An aspartate on a β-strand, with a tyrosine and a phenylalanine close by, marked the site on Immunity protein 8 from Bacillaceae. The binder was an antibody Fv, numbered here sequentially along each chain. All structures and changes in binding came from computation, not from the laboratory.

Target: MIIPKLYDLFILEEEWGKYEKDFKVTVEAFIGSNGKEEHEEVFTFYVVSPTYLDVVTAKSSVEVGRGLIIMKDFNIGVVETQITRLLPHCSGDTWEKVSMLLNRYGYGEYEKHPFL

Starting design: VH: EVQLVESGPALVKPTQTLTLTCSFSGFSLSSSRVGLSWIRQPPGKALEWLALIQVFGSAKYITYSSSLKTRLTISKDTSKSQVVLTMTNMDPVDTATYYCARMDRDESVLNKYLDLWGRGTLVTVSS VL: QPVLTQPPSASGTPGQRVTISCSGSSSNIGNYYVSWYQQVPGTAPKLLIYGNDERPSGVPDRFSGSKSATSASLAISGLQSEDEADYYCAALVYRGGPHYVFGGGTKLTVL

Modelled complex:
Amino acid sequence: MIIPKLYDLFILEEEWGKYEKDFKVTVEAFIGSNGKEEHEEVFTFYVVSPTYLDVVTAKSSVEVGRGLIIMKDFNIGVVETQITRLLPHCSGDTWEKVSMLLNRYGYGEYEKHPFL
Amino acid sequence: EVQLVESGPALVKPTQTLTLTCSFSGFSLSSSRVGLSWIRQPPGKALEWLALIQVFGSAKYITYSSSLKTRLTISKDTSKSQVVLTMTNMDPVDTATYYCARMDRDESVLNKYLDLWGRGTLVTVSS
Amino acid sequence: QPVLTQPPSASGTPGQRVTISCSGSSSNIGNYYVSWYQQVPGTAPKLLIYGNDERPSGVPDRFSGSKSATSASLAISGLQSEDEADYYCAALVYRGGPHYVFGGGTKLTVL
Repeated sequence: MIIPKLYDLFILEEEWGKYEKDFKVTVEAFIGSNGKEEHEEVFTFYVVSPTYLDVVTAKSSVEVGRGLIIMKDFNIGVVETQITRLLPHCSGDTWEKVSMLLNRYGYGEYEKHPFL
Repeated sequence: EVQLVESGPALVKPTQTLTLTCSFSGFSLSSSRVGLSWIRQPPGKALEWLALIQVFGSAKYITYSSSLKTRLTISKDTSKSQVVLTMTNMDPVDTATYYCARMDRDESVLNKYLDLWGRGTLVTVSS
Repeated sequence: QPVLTQPPSASGTPGQRVTISCSGSSSNIGNYYVSWYQQVPGTAPKLLIYGNDERPSGVPDRFSGSKSATSASLAISGLQSEDEADYYCAALVYRGGPHYVFGGGTKLTVL
């Protein structure tokens, strides 16, 4: 049983409106196994405000909400906490299973490059 | 024992490119999941952060001081335990002691700090 | 670039308690962990406090740190002559990409 662990968190990109209430912050989470078999994968999450979503849906009418972490005020510590709370629910016997479960919440770097 | 040692020229002429090497032992950037940072200190002045490199698997994550970004390049020598900083177009105001330091973290991945510093190397830019 | 503001100097006599402030904002102190570094003249900086209030092994418990939403503080109790040094606060700030921000430093004189 592999239980994924968060090893680091980076901000890749930031989009801010006129006020701090309008944002989309792209975050990369470095997630890996915690045992003898070492696996590491980067997962992308999009941290967005309700204001940002209002603007986007005014243009597109609809968005599919994969990889979103929605918060009123940006706080990277809250992002870390939320991701850490997801990890126990993404355990499995292989990294391929763990990665597939994590892809329900974020975009893993191996999603387009299947394990061989 | 964990060690970091800066090396490079003591004297550089204006407009030249400075190349500094941080040689480290007792840890690996990838297997220890620590980072490495460059900081400088002009004589009698405050510390100024320059650059940070972190490694995760085969990926490298690099950030630079916004004011110096166009002049700085940091790289890791995969065959050696070394990180290299290059700074272009040197000027007398760049005269400083240059430090490399290891960045480690705690249980929270956001609690990052510079836990080990090299002794520093003084670089003088002639007038 | 974000600024962490420290008083340029502080002083005390042996045995006294001295505090050194580090002023910022919620966007650079309130949301992030603060570390403190001691630099004895002529030497490299040394980690003194991390995680706002944690001491690494070998740092006496008379050094302590604290943080509020907009500021951090280093306290030195039982001041000793060897505490005469420069003290820097720092934070890793994530807005605009992850980067370290150092305060301007405080020169502590032991009278």

That aspartate, target D8, shared the sheet with Y7, F10, I11 and F30, while a target helix contributed I76 and E80. The heavy chain covered D8, the aromatic residues and E80, and the light chain reached toward target I11, E14, W16 and E20. Each variant was compared with the best design so far, called the baseline.

## Variant 1: heavy-chain 56 and 112

The predicted outcome of heavy-chain F56->N/K112->A was a large loss of binding. F56 had rested against target Y7, F30 and E40, and K112 had formed a salt bridge with target D8. The swaps removed an aromatic ring and a positive charge together, and no reliable complex emerged.

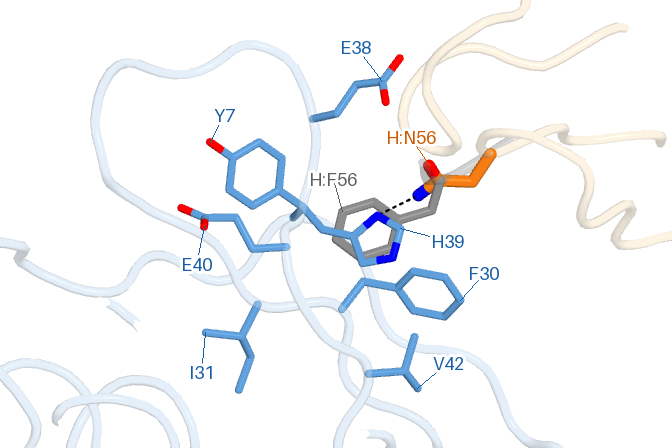
Heavy-chain F56->N near target Y7, F30 and E40, with the old side chain gray, the new one orange and target residues blue. Here and below, any dashes link polar atoms that lie close in one sampled model; the discussion ignores those that don't recur across predictions.

## Variant 2: light-chain 94

Light-chain Y94->R was a predicted loss for binding. The tyrosine had lain against target I11, whereas arginine bonded to target D8 and the L9 backbone. Heavy-chain hydrogen bonds to target D8 and E28 disappeared. The new salt bridge apparently did not repay the lost nonpolar contact and the disturbance nearby.

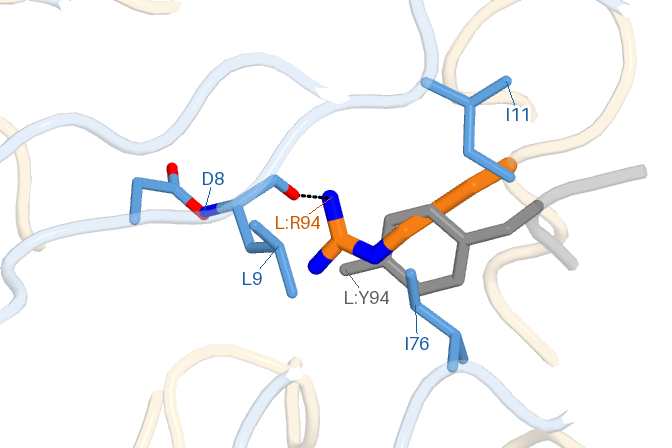
Light-chain Y94->R with target D8, L9 and I11.

## Variant 3: heavy-chain 54 and 110

For heavy-chain Q54->Y/L110->F, the computed verdict was worse binding. Y54 touched target D8, F10 and F30 but lacked the glutamine's hydrogen bond to D8. F110 kept target I76 and exchanged E80 for L9. Light-chain contacts with target E14, W16 and N75 vanished, suggesting that the added bulk shifted the Fv.

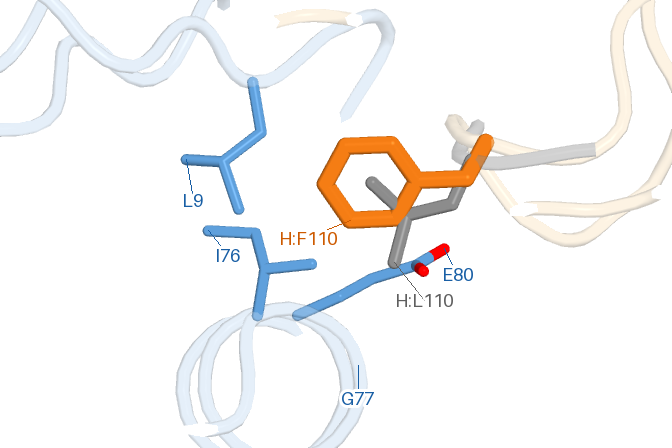
Heavy-chain L110->F with target L9, I76 and E80.

## Variant 4: heavy-chain 108

The model indicated impaired binding for heavy-chain S108->N. Serine had hydrogen-bonded to target E80, which asparagine only grazed, and neighbouring V109 also lost its hold on E80. A small hydroxyl probably let this loop sit closer to the helix than the longer amide could.

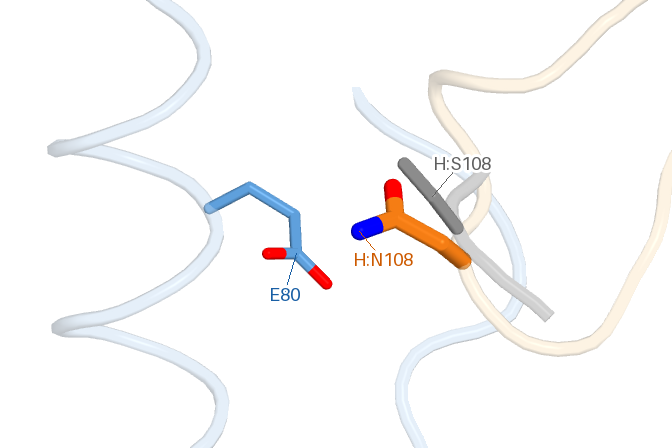
Heavy-chain S108->N beside target E80.

## Variant 5: light-chain 94

With light-chain Y94->W, predicted binding held steady against the baseline. Tryptophan retained target I11 and reached I76, although light-chain P98 lost touch with target F10. Set beside the arginine result, this suggested that an aromatic face suited these isoleucines, with no benefit from extra size.

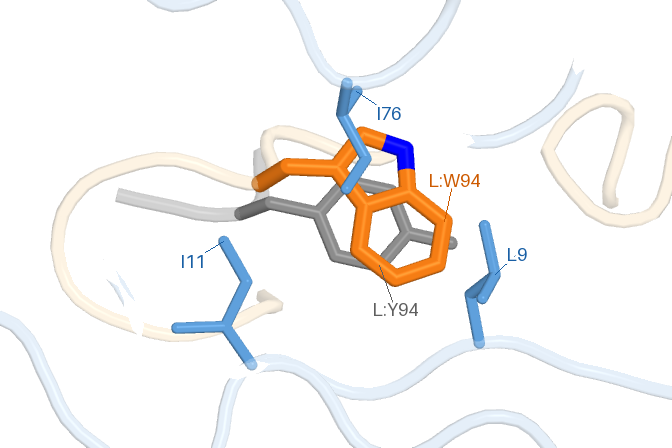
Light-chain Y94->W with target I11 and I76.

## Variant 6: heavy-chain 56 and 110

The heavy-chain F56->D/L110->F variant was predicted to bind far worse. Its placement was too uncertain to assign contacts. Aspartate replaced a ring lying on target Y7 and F30 and may have repelled target E40, but the larger residue at 110 could also have contributed.

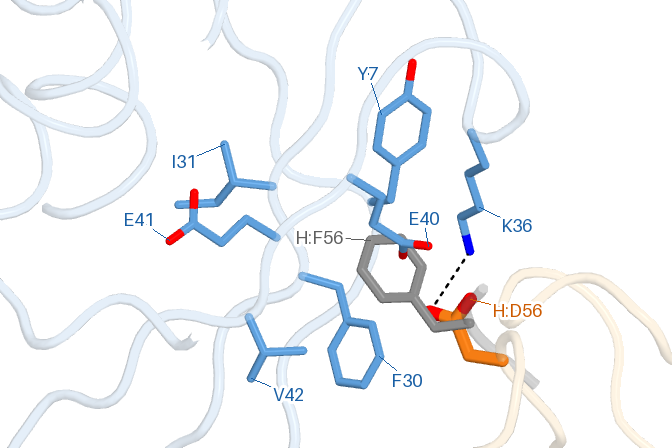
Heavy-chain F56->D near target Y7, F30 and E40.

## Variant 7: heavy-chain 110 and light-chain 31

The computed result of heavy-chain L110->V/light-chain N31->R was weaker engagement. Valine kept target I76 and E80 and added L9. R31 traded asparagine's hydrogen bond with target N75 for contact with W16 and F74 and a salt bridge to E20. Meanwhile, light-chain R95 lost target W16 and G96 lost target E14, so the new contacts may merely have displaced useful ones.

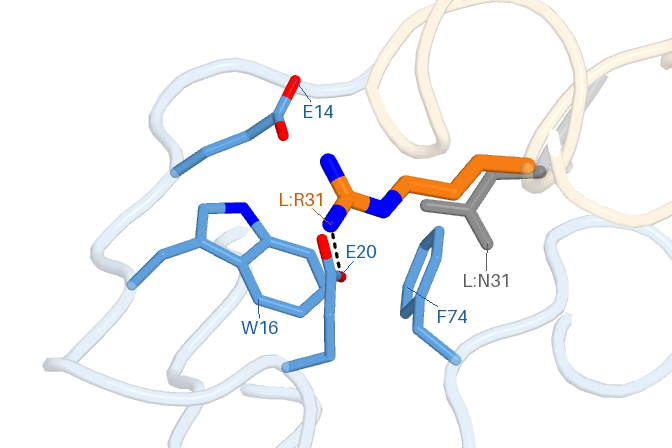
Light-chain N31->R with target E14, W16, E20 and F74, the old binder laid onto the new pose.

## Variant 8: heavy-chain 29

Heavy-chain L29->I was binding-neutral in the prediction. Neither residue made lasting contact with the target, so this conservative exchange probably left the interface undisturbed.

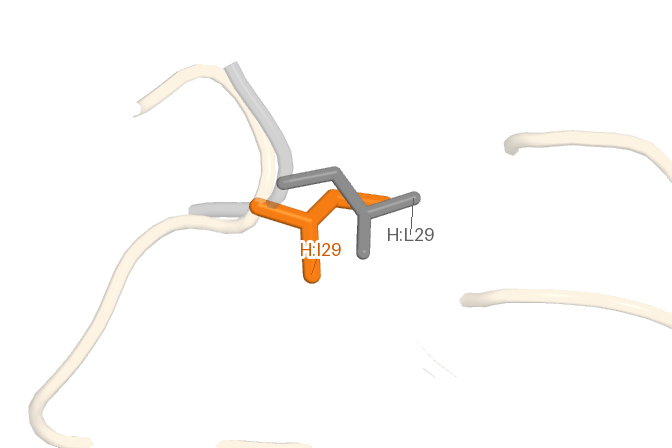
Heavy-chain L29->I, with no target residue close enough to draw.

## Variant 9: heavy-chain 56 and 112

The verdict on heavy-chain F56->V/K112->P was much poorer predicted binding. No dependable arrangement was found. Valine offered less surface to target Y7 and F30, while proline could not pair with target D8 and may have distorted CDR-H3. Either swap could have been responsible.

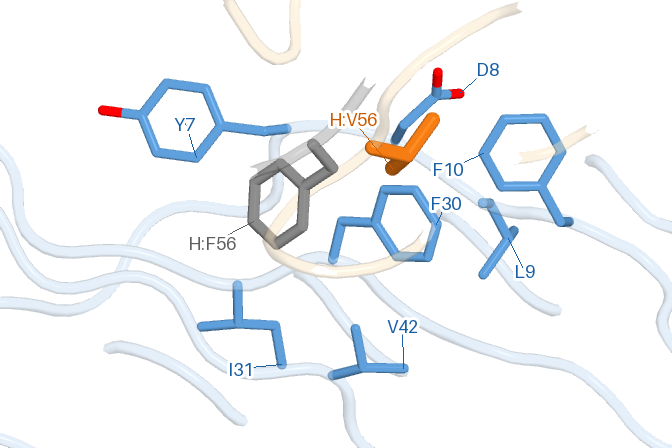
Heavy-chain F56->V near target Y7 and F30, the variant laid onto the earlier design's pose.

## Variant 10: heavy-chain 110

Modelling of heavy-chain L110->R indicated severely impaired binding. Leucine had nestled against target I76 and E80, but with arginine the model could not settle on a complex. Despite the nearby acid, this spot seemed to need a compact nonpolar side chain.

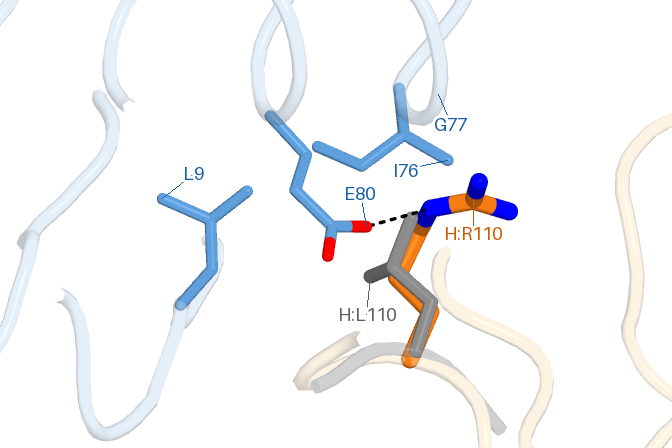
Heavy-chain L110->R near target I76 and E80.

## Variant 11: heavy-chain 59 and 105

With heavy-chain A59->L/R105->N, predicted binding improved over the baseline. Alanine had made no persistent contact, and leucine only brushed target V42 and E109. N105 gave up arginine's hydrogen bond to the target Y7 backbone, and contacts were also lost elsewhere. These changes did not explain the gain. Both swaps were carried forward.

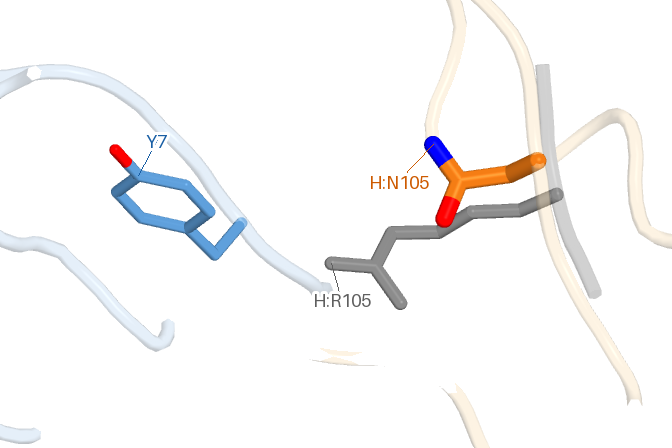
Heavy-chain R105->N beside target Y7.

## Variant 12: heavy-chain 33

The heavy-chain R33->Y variant was expected to bind about as well as the baseline. Tyrosine preserved contact with target Y7 but dropped the hydrogen bonds to Y7 and the S33 backbone and the salt bridge to E40. Those exposed polar links perhaps added little. Arginine stayed.

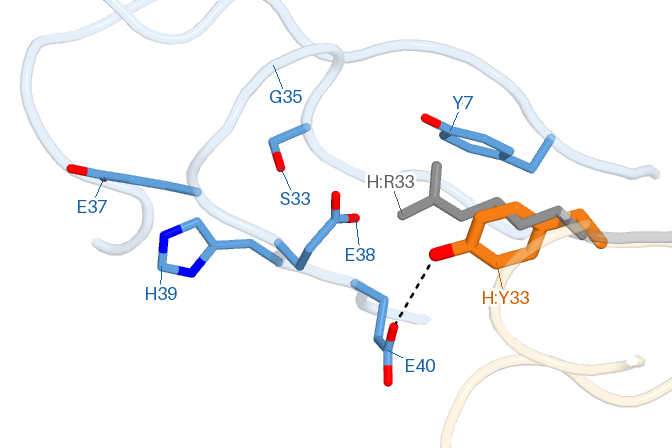
Heavy-chain R33->Y with target Y7, S33 and E40.

## Variant 13: heavy-chain 31 and 112

The predicted effect of heavy-chain S31->K/K112->Q on engagement was a large loss. S31 had no regular target partner, whereas K112 had paired with target D8, and the variant yielded no credible complex. Every variant lacking K112 had fared this way, which implicated its charge, although each carried a second swap.

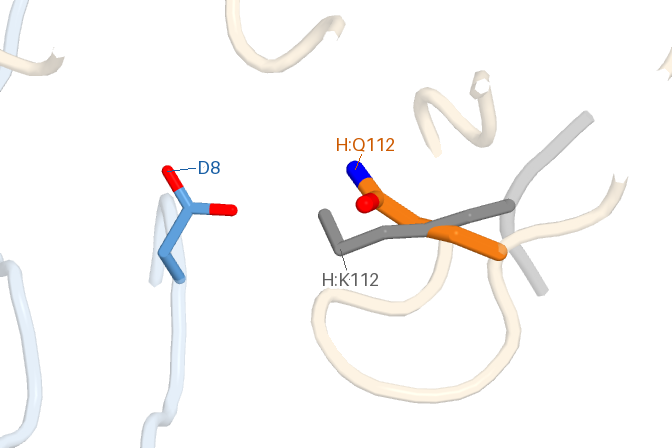
Heavy-chain K112->Q near target D8.

## Variant 14: heavy-chain 35

Heavy-chain G35->K was a predicted gain for binding. Glycine had not engaged the target, but lysine formed a salt bridge with target D8, joining K112. Heavy-chain Q54 lost its hydrogen bond to D8, and several other contacts shifted. A charged partner plausibly served the aspartate better than a neutral amide. K35 entered the baseline.

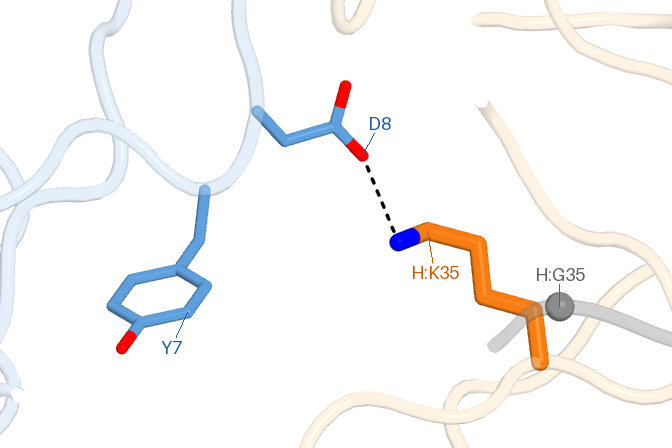
Heavy-chain G35->K with target Y7 and D8.

## Variant 15: heavy-chain 54 and light-chain 98

For heavy-chain Q54->L/light-chain P98->N, the computed verdict was improved binding. Q54 no longer had a stable partner, whereas leucine settled against target D8 and F30. N98 kept proline's contact with target F10 and added I11, hydrogen-bonding to its backbone as light-chain Y94 stopped doing so. Better nonpolar fit or the new hydrogen bond may have helped. Both swaps were kept.

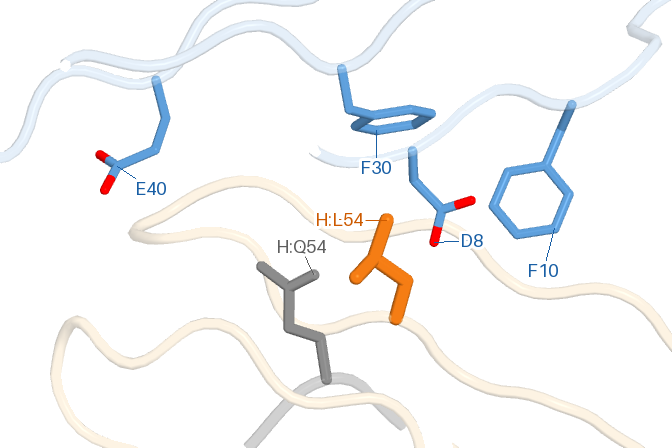
Heavy-chain Q54->L with target D8, F10 and F30.

## Variant 16: heavy-chain 59

The model indicated essentially unaltered binding for heavy-chain L59->W. Leucine by then lay against target E40, E41 and E109. Tryptophan kept E40 but turned toward target Y7, F30 and I31, while heavy-chain F56 lost I31. The ring seemed to redistribute contact without adding much, and leucine remained.

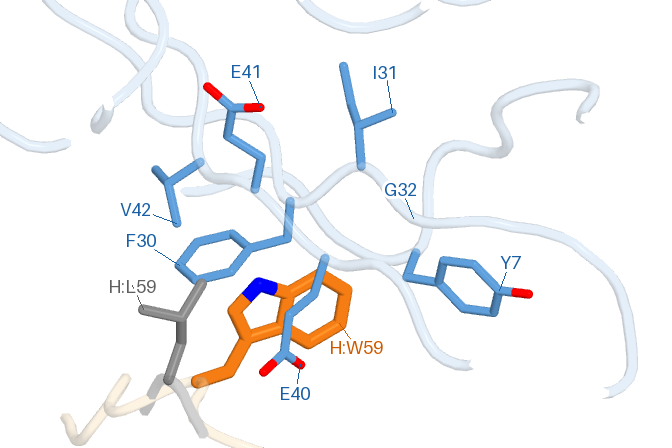
Heavy-chain L59->W with target Y7, F30, I31 and E40.

## What the target wanted

The best design was variant 15, carrying heavy-chain G35->K/Q54->L/A59->L/R105->N and light-chain P98->N. It was predicted to bind far better than the start, with a confidently modelled interface.

Final design: VH: EVQLVESGPALVKPTQTLTLTCSFSGFSLSSSRVKLSWIRQPPGKALEWLALILVFGSLKYITYSSSLKTRLTISKDTSKSQVVLTMTNMDPVDTATYYCARMDNDESVLNKYLDLWGRGTLVTVSS VL: QPVLTQPPSASGTPGQRVTISCSGSSSNIGNYYVSWYQQVPGTAPKLLIYGNDERPSGVPDRFSGSKSATSASLAISGLQSEDEADYYCAALVYRGGNHYVFGGGTKLTVL

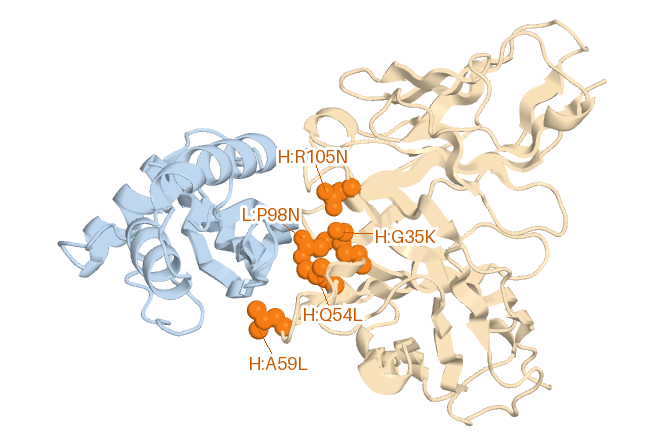
The whole final complex, with the target pale blue, the binder pale orange and side chains that differ from the start as orange spheres.

The predictions favored lysines at heavy-chain 35 and 112 for target D8, surrounded by nonpolar cover for target Y7, F10 and F30 from heavy-chain L54, F56 and Y61. Of these, only K35 was tested alone. At the target helix they favored a small hydrogen-bonding residue at heavy-chain 108 and leucine at 110, flanking V109. Target I11 was suited by an aromatic residue at light-chain 94, with N98 bonding to its backbone, while light-chain R95 paired with target E14 and E20.

Heavy-chain 29, 33 and 59 tolerated the alternatives tried. The predictions disfavored arginine at heavy-chain 110 or light-chain 94, asparagine at heavy-chain 108, and every combination that removed heavy-chain F56 or K112. Added charge appeared to help where it reached a target acid without sacrificing a nonpolar side chain.